# An antibody Fv against the strand surface of ribosomal protein bL19

A surface that mixes hydrophobic side chains with long charged ones poses a double problem: a binder has to cover the nonpolar patches while leaving the neighbouring charges either paired or solvated. The strands and loops of large ribosomal subunit protein bL19 from Thermosipho melanesiensis form such a surface. All structures and outcomes described here are computed predictions, and none has been tested experimentally.

Target sequence: MSMDNLIRIIEKDQVKEVPEFRPGDTVRVYVKFKEGNKERTQAFEGIVISLRGSGVGKTFTVRRIGANGIGVERIFPLYAPIIEKIEVVRRGKVRRAKLYYLRNIRGKVKIKERR

Starting Fv: VH: QVQLQQSGPRLVRPSQTLSLTCAISGDSVSSKYYTWSWIRQSPSRGLEWLGRTYYGSKWINDYAVSVKSRITVNPDTSRNQFTLQLNSVTPEDTALYYCARSDLMFQRFDIWGQGTLVTVSS VL: QSALTQPASVSGSPGQSITISCTGTSSDIGRLDLVSWYQQHPDKAPKVLLYEVSKRPSGVSSRFSGSKSGNTASLTISGLQAEDQADYHCSSLTPSLVFVFGGGTKLTVL

Numbering is sequential along each chain and follows no antibody scheme. Binder residues carry the label VH or VL, and unlabelled residues belong to the target. Each mutant is built from and compared with the reference, meaning the best design so far.

## CDR-H2 and the VL side of the interface

The first mutant combines VH G56I and VH K58R in CDR-H2 with VL D33N and VL L34Y in CDR-L1, and computed binding goes up sharply. Where the glycine only grazes target P81, the isoleucine lies against V56, Y79, A80 and P81. VH R58 keeps the lysine's contact with V56, and VL N33 settles against V72. The leucine at VL 34 hardly reaches I75, whereas the tyrosine rests on R74 and hydrogen-bonds to the I75 backbone. Covering a nonpolar patch and satisfying a backbone group are both plausible gains, although their shares cannot be separated. This mutant becomes the reference.

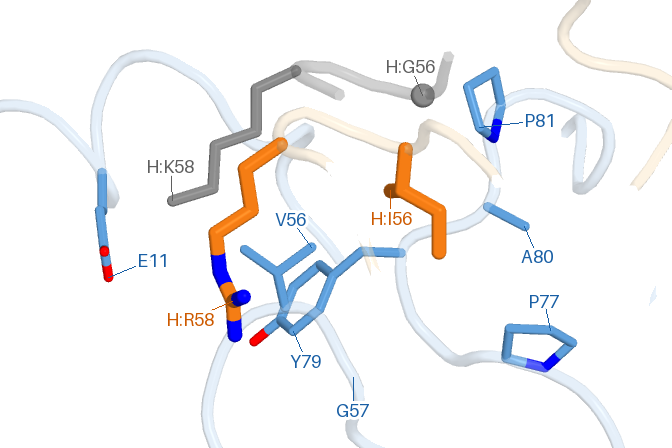
VH G56I and VH K58R near target V56, Y79, A80 and P81, with old side chains gray, new ones orange and target residues blue. Dashes in these pictures mark polar contacts in a single prediction; the discussion ignores those that don't recur across predictions.

With VH R58K, VL N33D, VL Y34F and the CDR-L3 swap VL L97G, computed binding goes down steeply. No reliable pose emerges, so only the old contacts can guide interpretation. The first two swaps restore starting residues. Phenylalanine lacks the hydroxyl that VL Y34 offers to the I75 backbone, and glycine removes the leucine that leans on the same target residue. A weakened hold on I75 is therefore a possible cause.

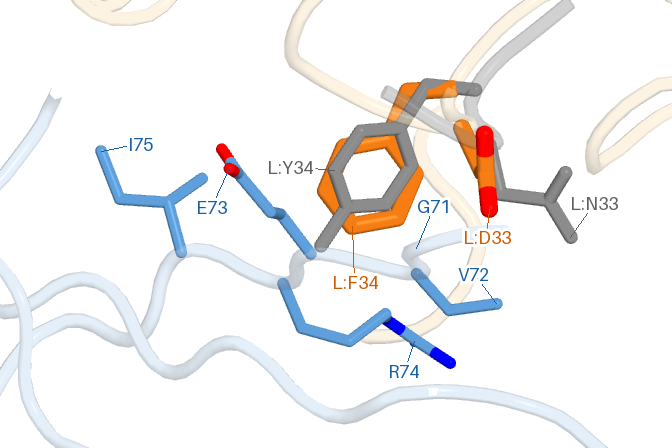
VL Y34F and VL N33D beside the target segment from G71 to I75.

## CDR-H3 and the loops around it

Computed binding goes up slightly when VH I60L in CDR-H2 is paired with VH M105P in CDR-H3. The contact at VH 60 moves from target V56 to G57. Proline keeps the methionine's contact with V31 and its backbone hydrogen bond to R74, but trades F33 and Q42 for I82. Elsewhere, VH K32 gains I82 and VH I56 loses P81. A stiffer loop might help, though the contacts alone do not explain the small gain. Both swaps are carried forward.

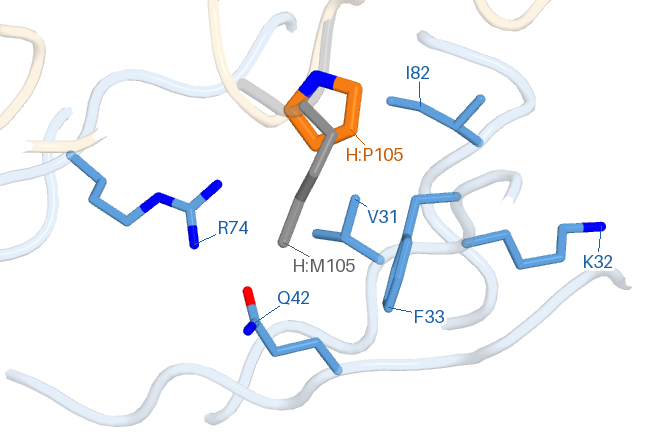
VH M105P among target V31, F33, Q42, R74 and I82.

The combination of VH P105D, VH F106Y and VL Y34V sends computed binding far down, and the Fv can no longer be placed with confidence. Aspartate brings a charge to a position that faced nonpolar V31 and I82, where shedding water would probably be costly. VH Y106 adds a hydroxyl to the ring that met F33, and valine cannot reproduce the hydrogen bond of VL Y34. Any of these could contribute.

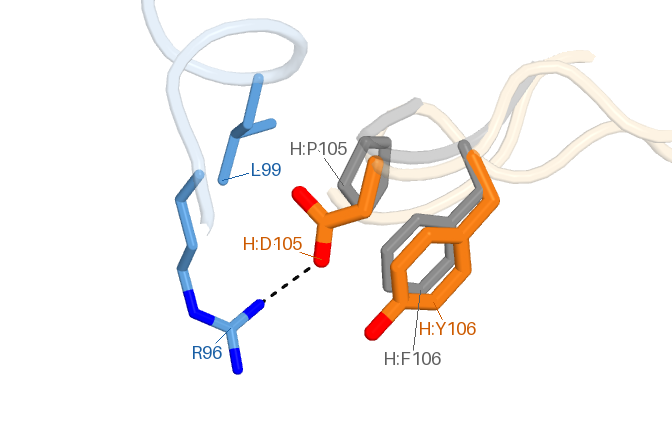
VH P105D and VH F106Y with target R96 and L99, the old binder superimposed on the new pose.

For VH L60T, VH P105I and the CDR-L1 swap VL R31N, computed binding stays about level. VH I105 touches V31, R74 and F76 but lacks the backbone hydrogen bond, while VH T60 lets go of G57. The arginine at VL 31 formed a salt bridge with E73 but also lay close to positively charged R103. Asparagine removes both charge interactions, stays against R103 and pairs its backbone with that of E73. Gains and losses appear to cancel, and the reference is retained.

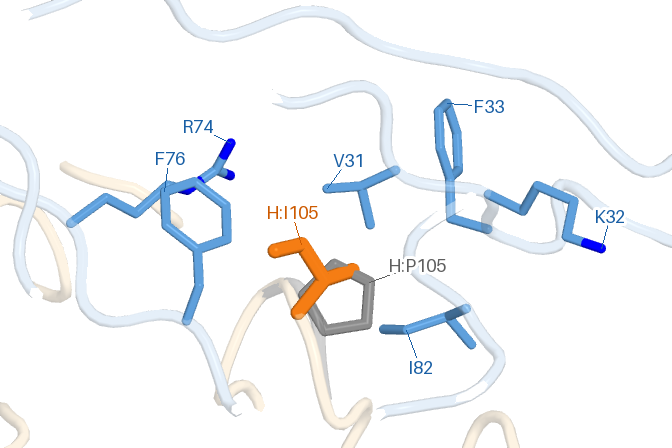
VH P105I near target V31, R74, F76 and I82.

## The CDR-H2 and CDR-L1 flanks

Computed binding goes down in the mutant carrying VH I56Y, VL R31N, VL Y34A and VL F99I. Tyrosine at VH 56 keeps P77 and A80 and adds P81, but gives up V56 and Y79. Alanine at VL 34 loses both R74 and the hydrogen bond to I75, merely brushing E73. VL N31 again stays on R103 without the salt bridge, and VL 99 in CDR-L3 has no lasting contact in either form. Since VL R31N was tolerated in the previous mutant, VH 56 and VL 34 are the likelier sources of the decline.

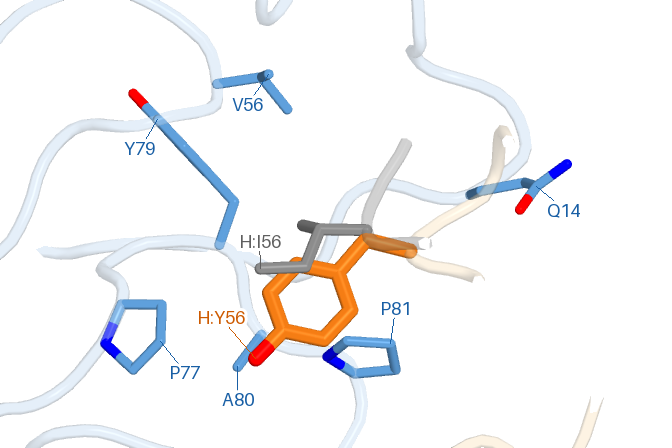
VH I56Y against target V56, P77, Y79, A80 and P81.

When VH I56Y and VL Y34A are joined instead by VH R58K and VH L60T, computed binding again goes down. VH Y56 now lies only on A80 and P81, VH K58 scarcely reaches V56, and neither VH T60 nor VL A34 holds a steady contact. The swaps shared by these two mutants are the natural suspects, but neither mutant tells them apart.

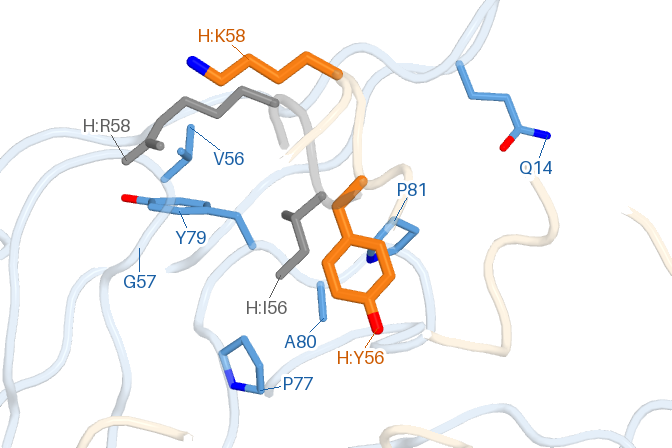
VH I56Y and VH R58K with target V56, G57, A80 and P81.

Introducing VH Y33D in CDR-H1 together with VH P105W, VL R31Y and VL Y34V drives computed binding down by a large margin. The resulting pose is too uncertain to read. In the reference, VH Y33 spreads over target K32, F33, K34 and I82 and hydrogen-bonds to E39. Aspartate would cover much less surface and could repel that glutamate. With VL Y34 also removed, the separate effects of the new aromatic residues at VH 105 and VL 31 cannot be judged.

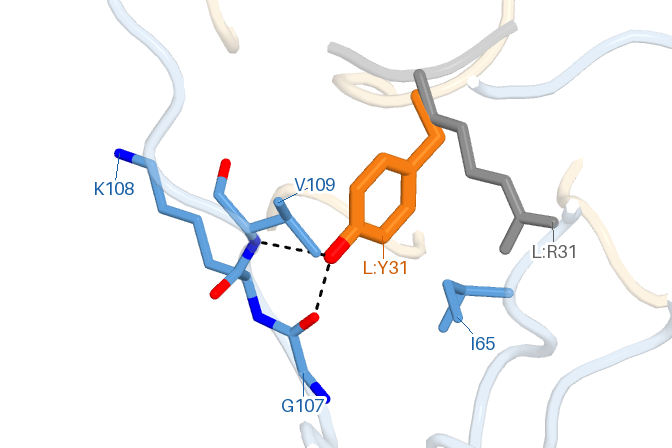
VL R31Y with target I65, G107, K108 and V109, the old binder overlaid on the new pose.

The swaps VH I56S, VH S57Y and VL R31H leave computed binding essentially unchanged. Serine surrenders most of the isoleucine's contact, but the adjacent tyrosine, replacing a serine that hardly met the target, reaches V15, K16 and Y79 and hydrogen-bonds to the K16 backbone. VL H31 exchanges the E73 salt bridge for a hydrogen bond to R103. Bulk at one CDR-H2 position may thus compensate for its loss at the next. None of these swaps is kept.

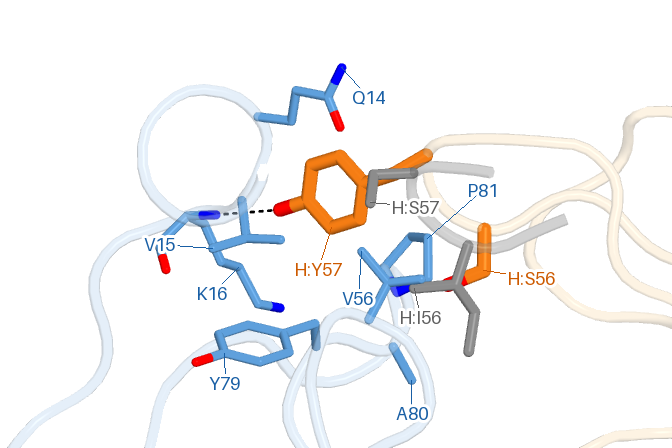
VH S57Y and VH I56S near target V15, K16, V56 and Y79.

## CDR-L3 and the VH contacts near I82

Computed binding also holds steady with VL P95E and VL L97T in CDR-L3. Glutamate preserves the backbone hydrogen bond to R52 and forms a salt bridge with R103, but sits near negatively charged E73. Threonine leaves I75 and only skims R52. The new ion pair may be offset by repulsion and lost nonpolar contact, and the reference stands.

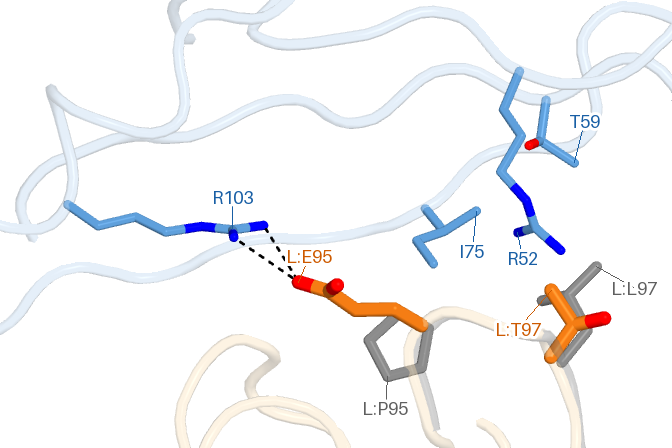
VL P95E and VL L97T with target R52, T59, I75 and R103.

Under VH L104G in CDR-H3 and VL S96G in CDR-L3, computed binding goes down heavily, leaving no dependable pose. The leucine rested on I82, whereas the serine made only glancing contact with R52. Loss of the hydrophobic side chain is the simpler explanation, although glycine could also loosen either loop.

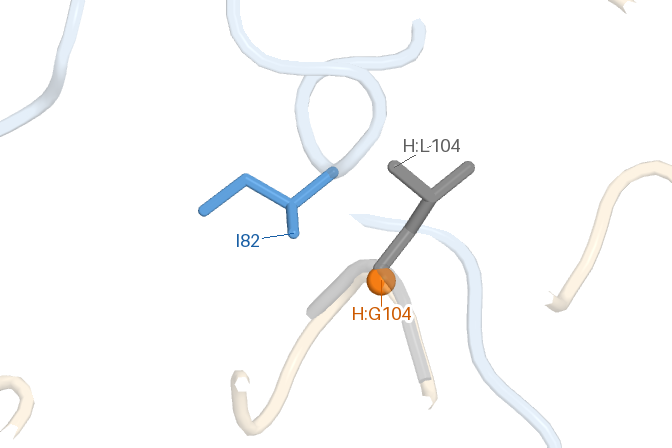
VH L104G and target I82, with the old binder superimposed on the new pose.

A mutant bearing VH K32R in CDR-H1, VH S57L, VH R58F and VL Y34L likewise takes computed binding far down. Its placement is unresolved. The swaps alter the lysine that lay on P81 and I82, the arginine on V56 and its lightly engaged neighbour, and they return VL 34 to its starting leucine. Every mutant that replaces VL Y34 fares worse, which suggests that the tyrosine matters, though it is never changed alone.

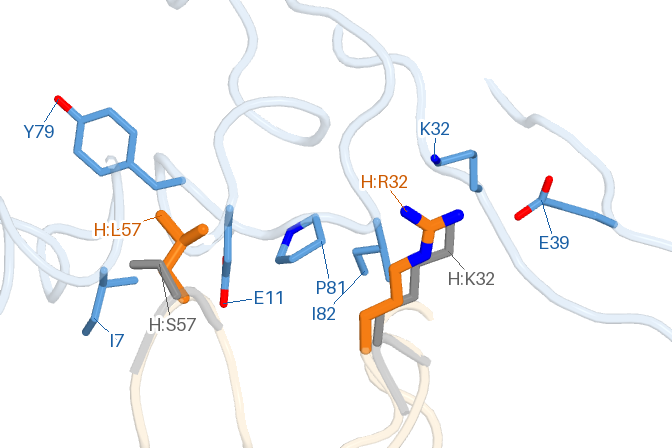
VH K32R and VH S57L with target K32, E39, Y79, P81 and I82.

## The V31 patch and the R103 edge

With VH S57K, VH P105W and VL R31D, computed binding goes up. Tryptophan gives up the proline's contact with I82 but spans V31, F33, R74 and F76, hydrogen-bonds to Q42 and retains the backbone bond to R74. An indole, a broad ring system with a polar NH, seems well suited to this nonpolar patch and its polar rim. Aspartate at VL 31 forgoes E73 and turns the like-charge approach to R103 into a salt bridge, while VH K57 gains V56 and Y79.

All three swaps enter the reference, and none can be credited alone. The earlier collapse of a mutant containing VH W105 probably arose from the accompanying swaps.

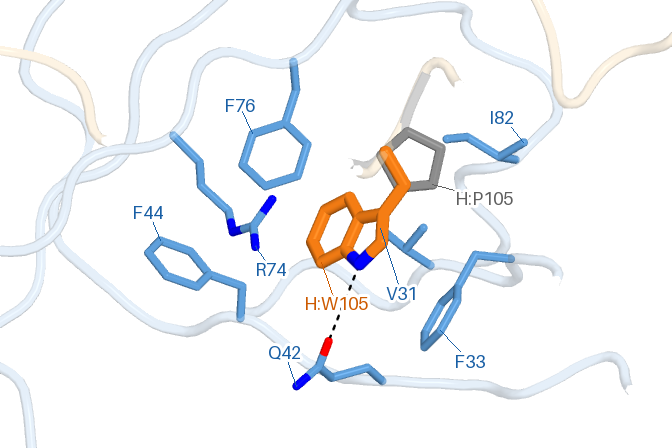
VH P105W among target V31, F33, Q42, R74 and F76.

Against this reference, VH W105I, VL D31R and VL L97G bring computed binding down. Isoleucine keeps V31 and R74 but loses F33, F76 and the hydrogen bonds. Arginine puts positive charge back beside R103, and glycine releases I75. Each change removes a plausibly favourable interaction, so the cost may be shared, and the swaps are discarded.

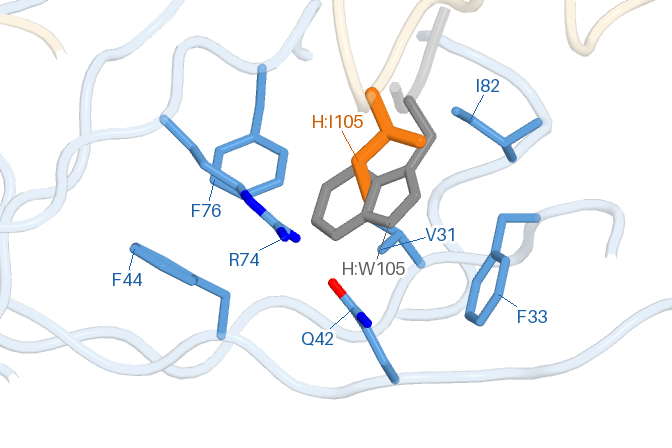
VH W105I among target V31, F33, Q42, R74 and F76.

## The interface as a whole

The best design carries VH G56I, VH S57K, VH K58R, VH I60L and VH M105W, together with VL R31D, VL D33N and VL L34Y. Its computed binding is far above that of the starting Fv, and its interface is predicted with moderate confidence.

Final Fv: VH: QVQLQQSGPRLVRPSQTLSLTCAISGDSVSSKYYTWSWIRQSPSRGLEWLGRTYYIKRWLNDYAVSVKSRITVNPDTSRNQFTLQLNSVTPEDTALYYCARSDLWFQRFDIWGQGTLVTVSS VL: QSALTQPASVSGSPGQSITISCTGTSSDIGDLNYVSWYQQHPDKAPKVLLYEVSKRPSGVSSRFSGSKSGNTASLTISGLQAEDQADYHCSSLTPSLVFVFGGGTKLTVL

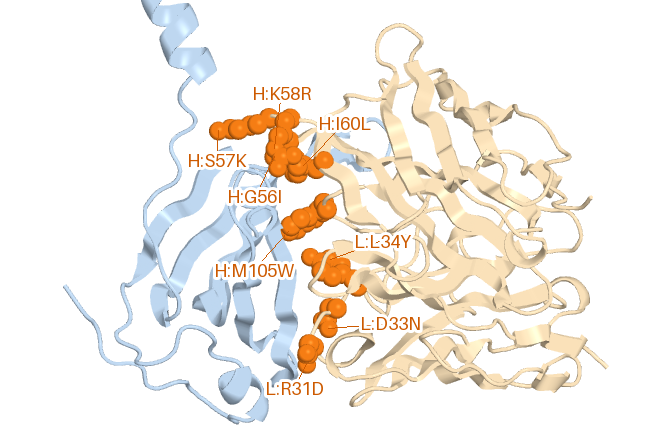
The final complex, with the target pale blue, the binder pale orange and side chains that differ from the start shown as orange spheres.

Because the swaps always come in groups, preferences at single positions remain inferences. The predictions favour aromatic side chains on the target's strands: tyrosine at VL 34 for R74 and the I75 backbone, tyrosine at VH 33 for F33 and E39, and tryptophan at VH 105 for V31, F33, F76 and Q42. Around these they favour nonpolar cover, with VH L104 on I82, VH F106 on F33, VL L97 on I75, and VH I56 on V56 and the loop around A80, where bulk at VH 57 may substitute. At VL 31 several side chains are tolerated, but the best design answers R103 with an aspartate.

The predictions disfavour combinations that replace VL Y34, put aspartate at VH 33 or VH 105, or cut VH L104 or VL L97 down to glycine. In these models, the target is best met by a binder that covers its hydrophobic patches, offers hydrogen bonds along their borders and places negative charge where a basic partner lies within reach.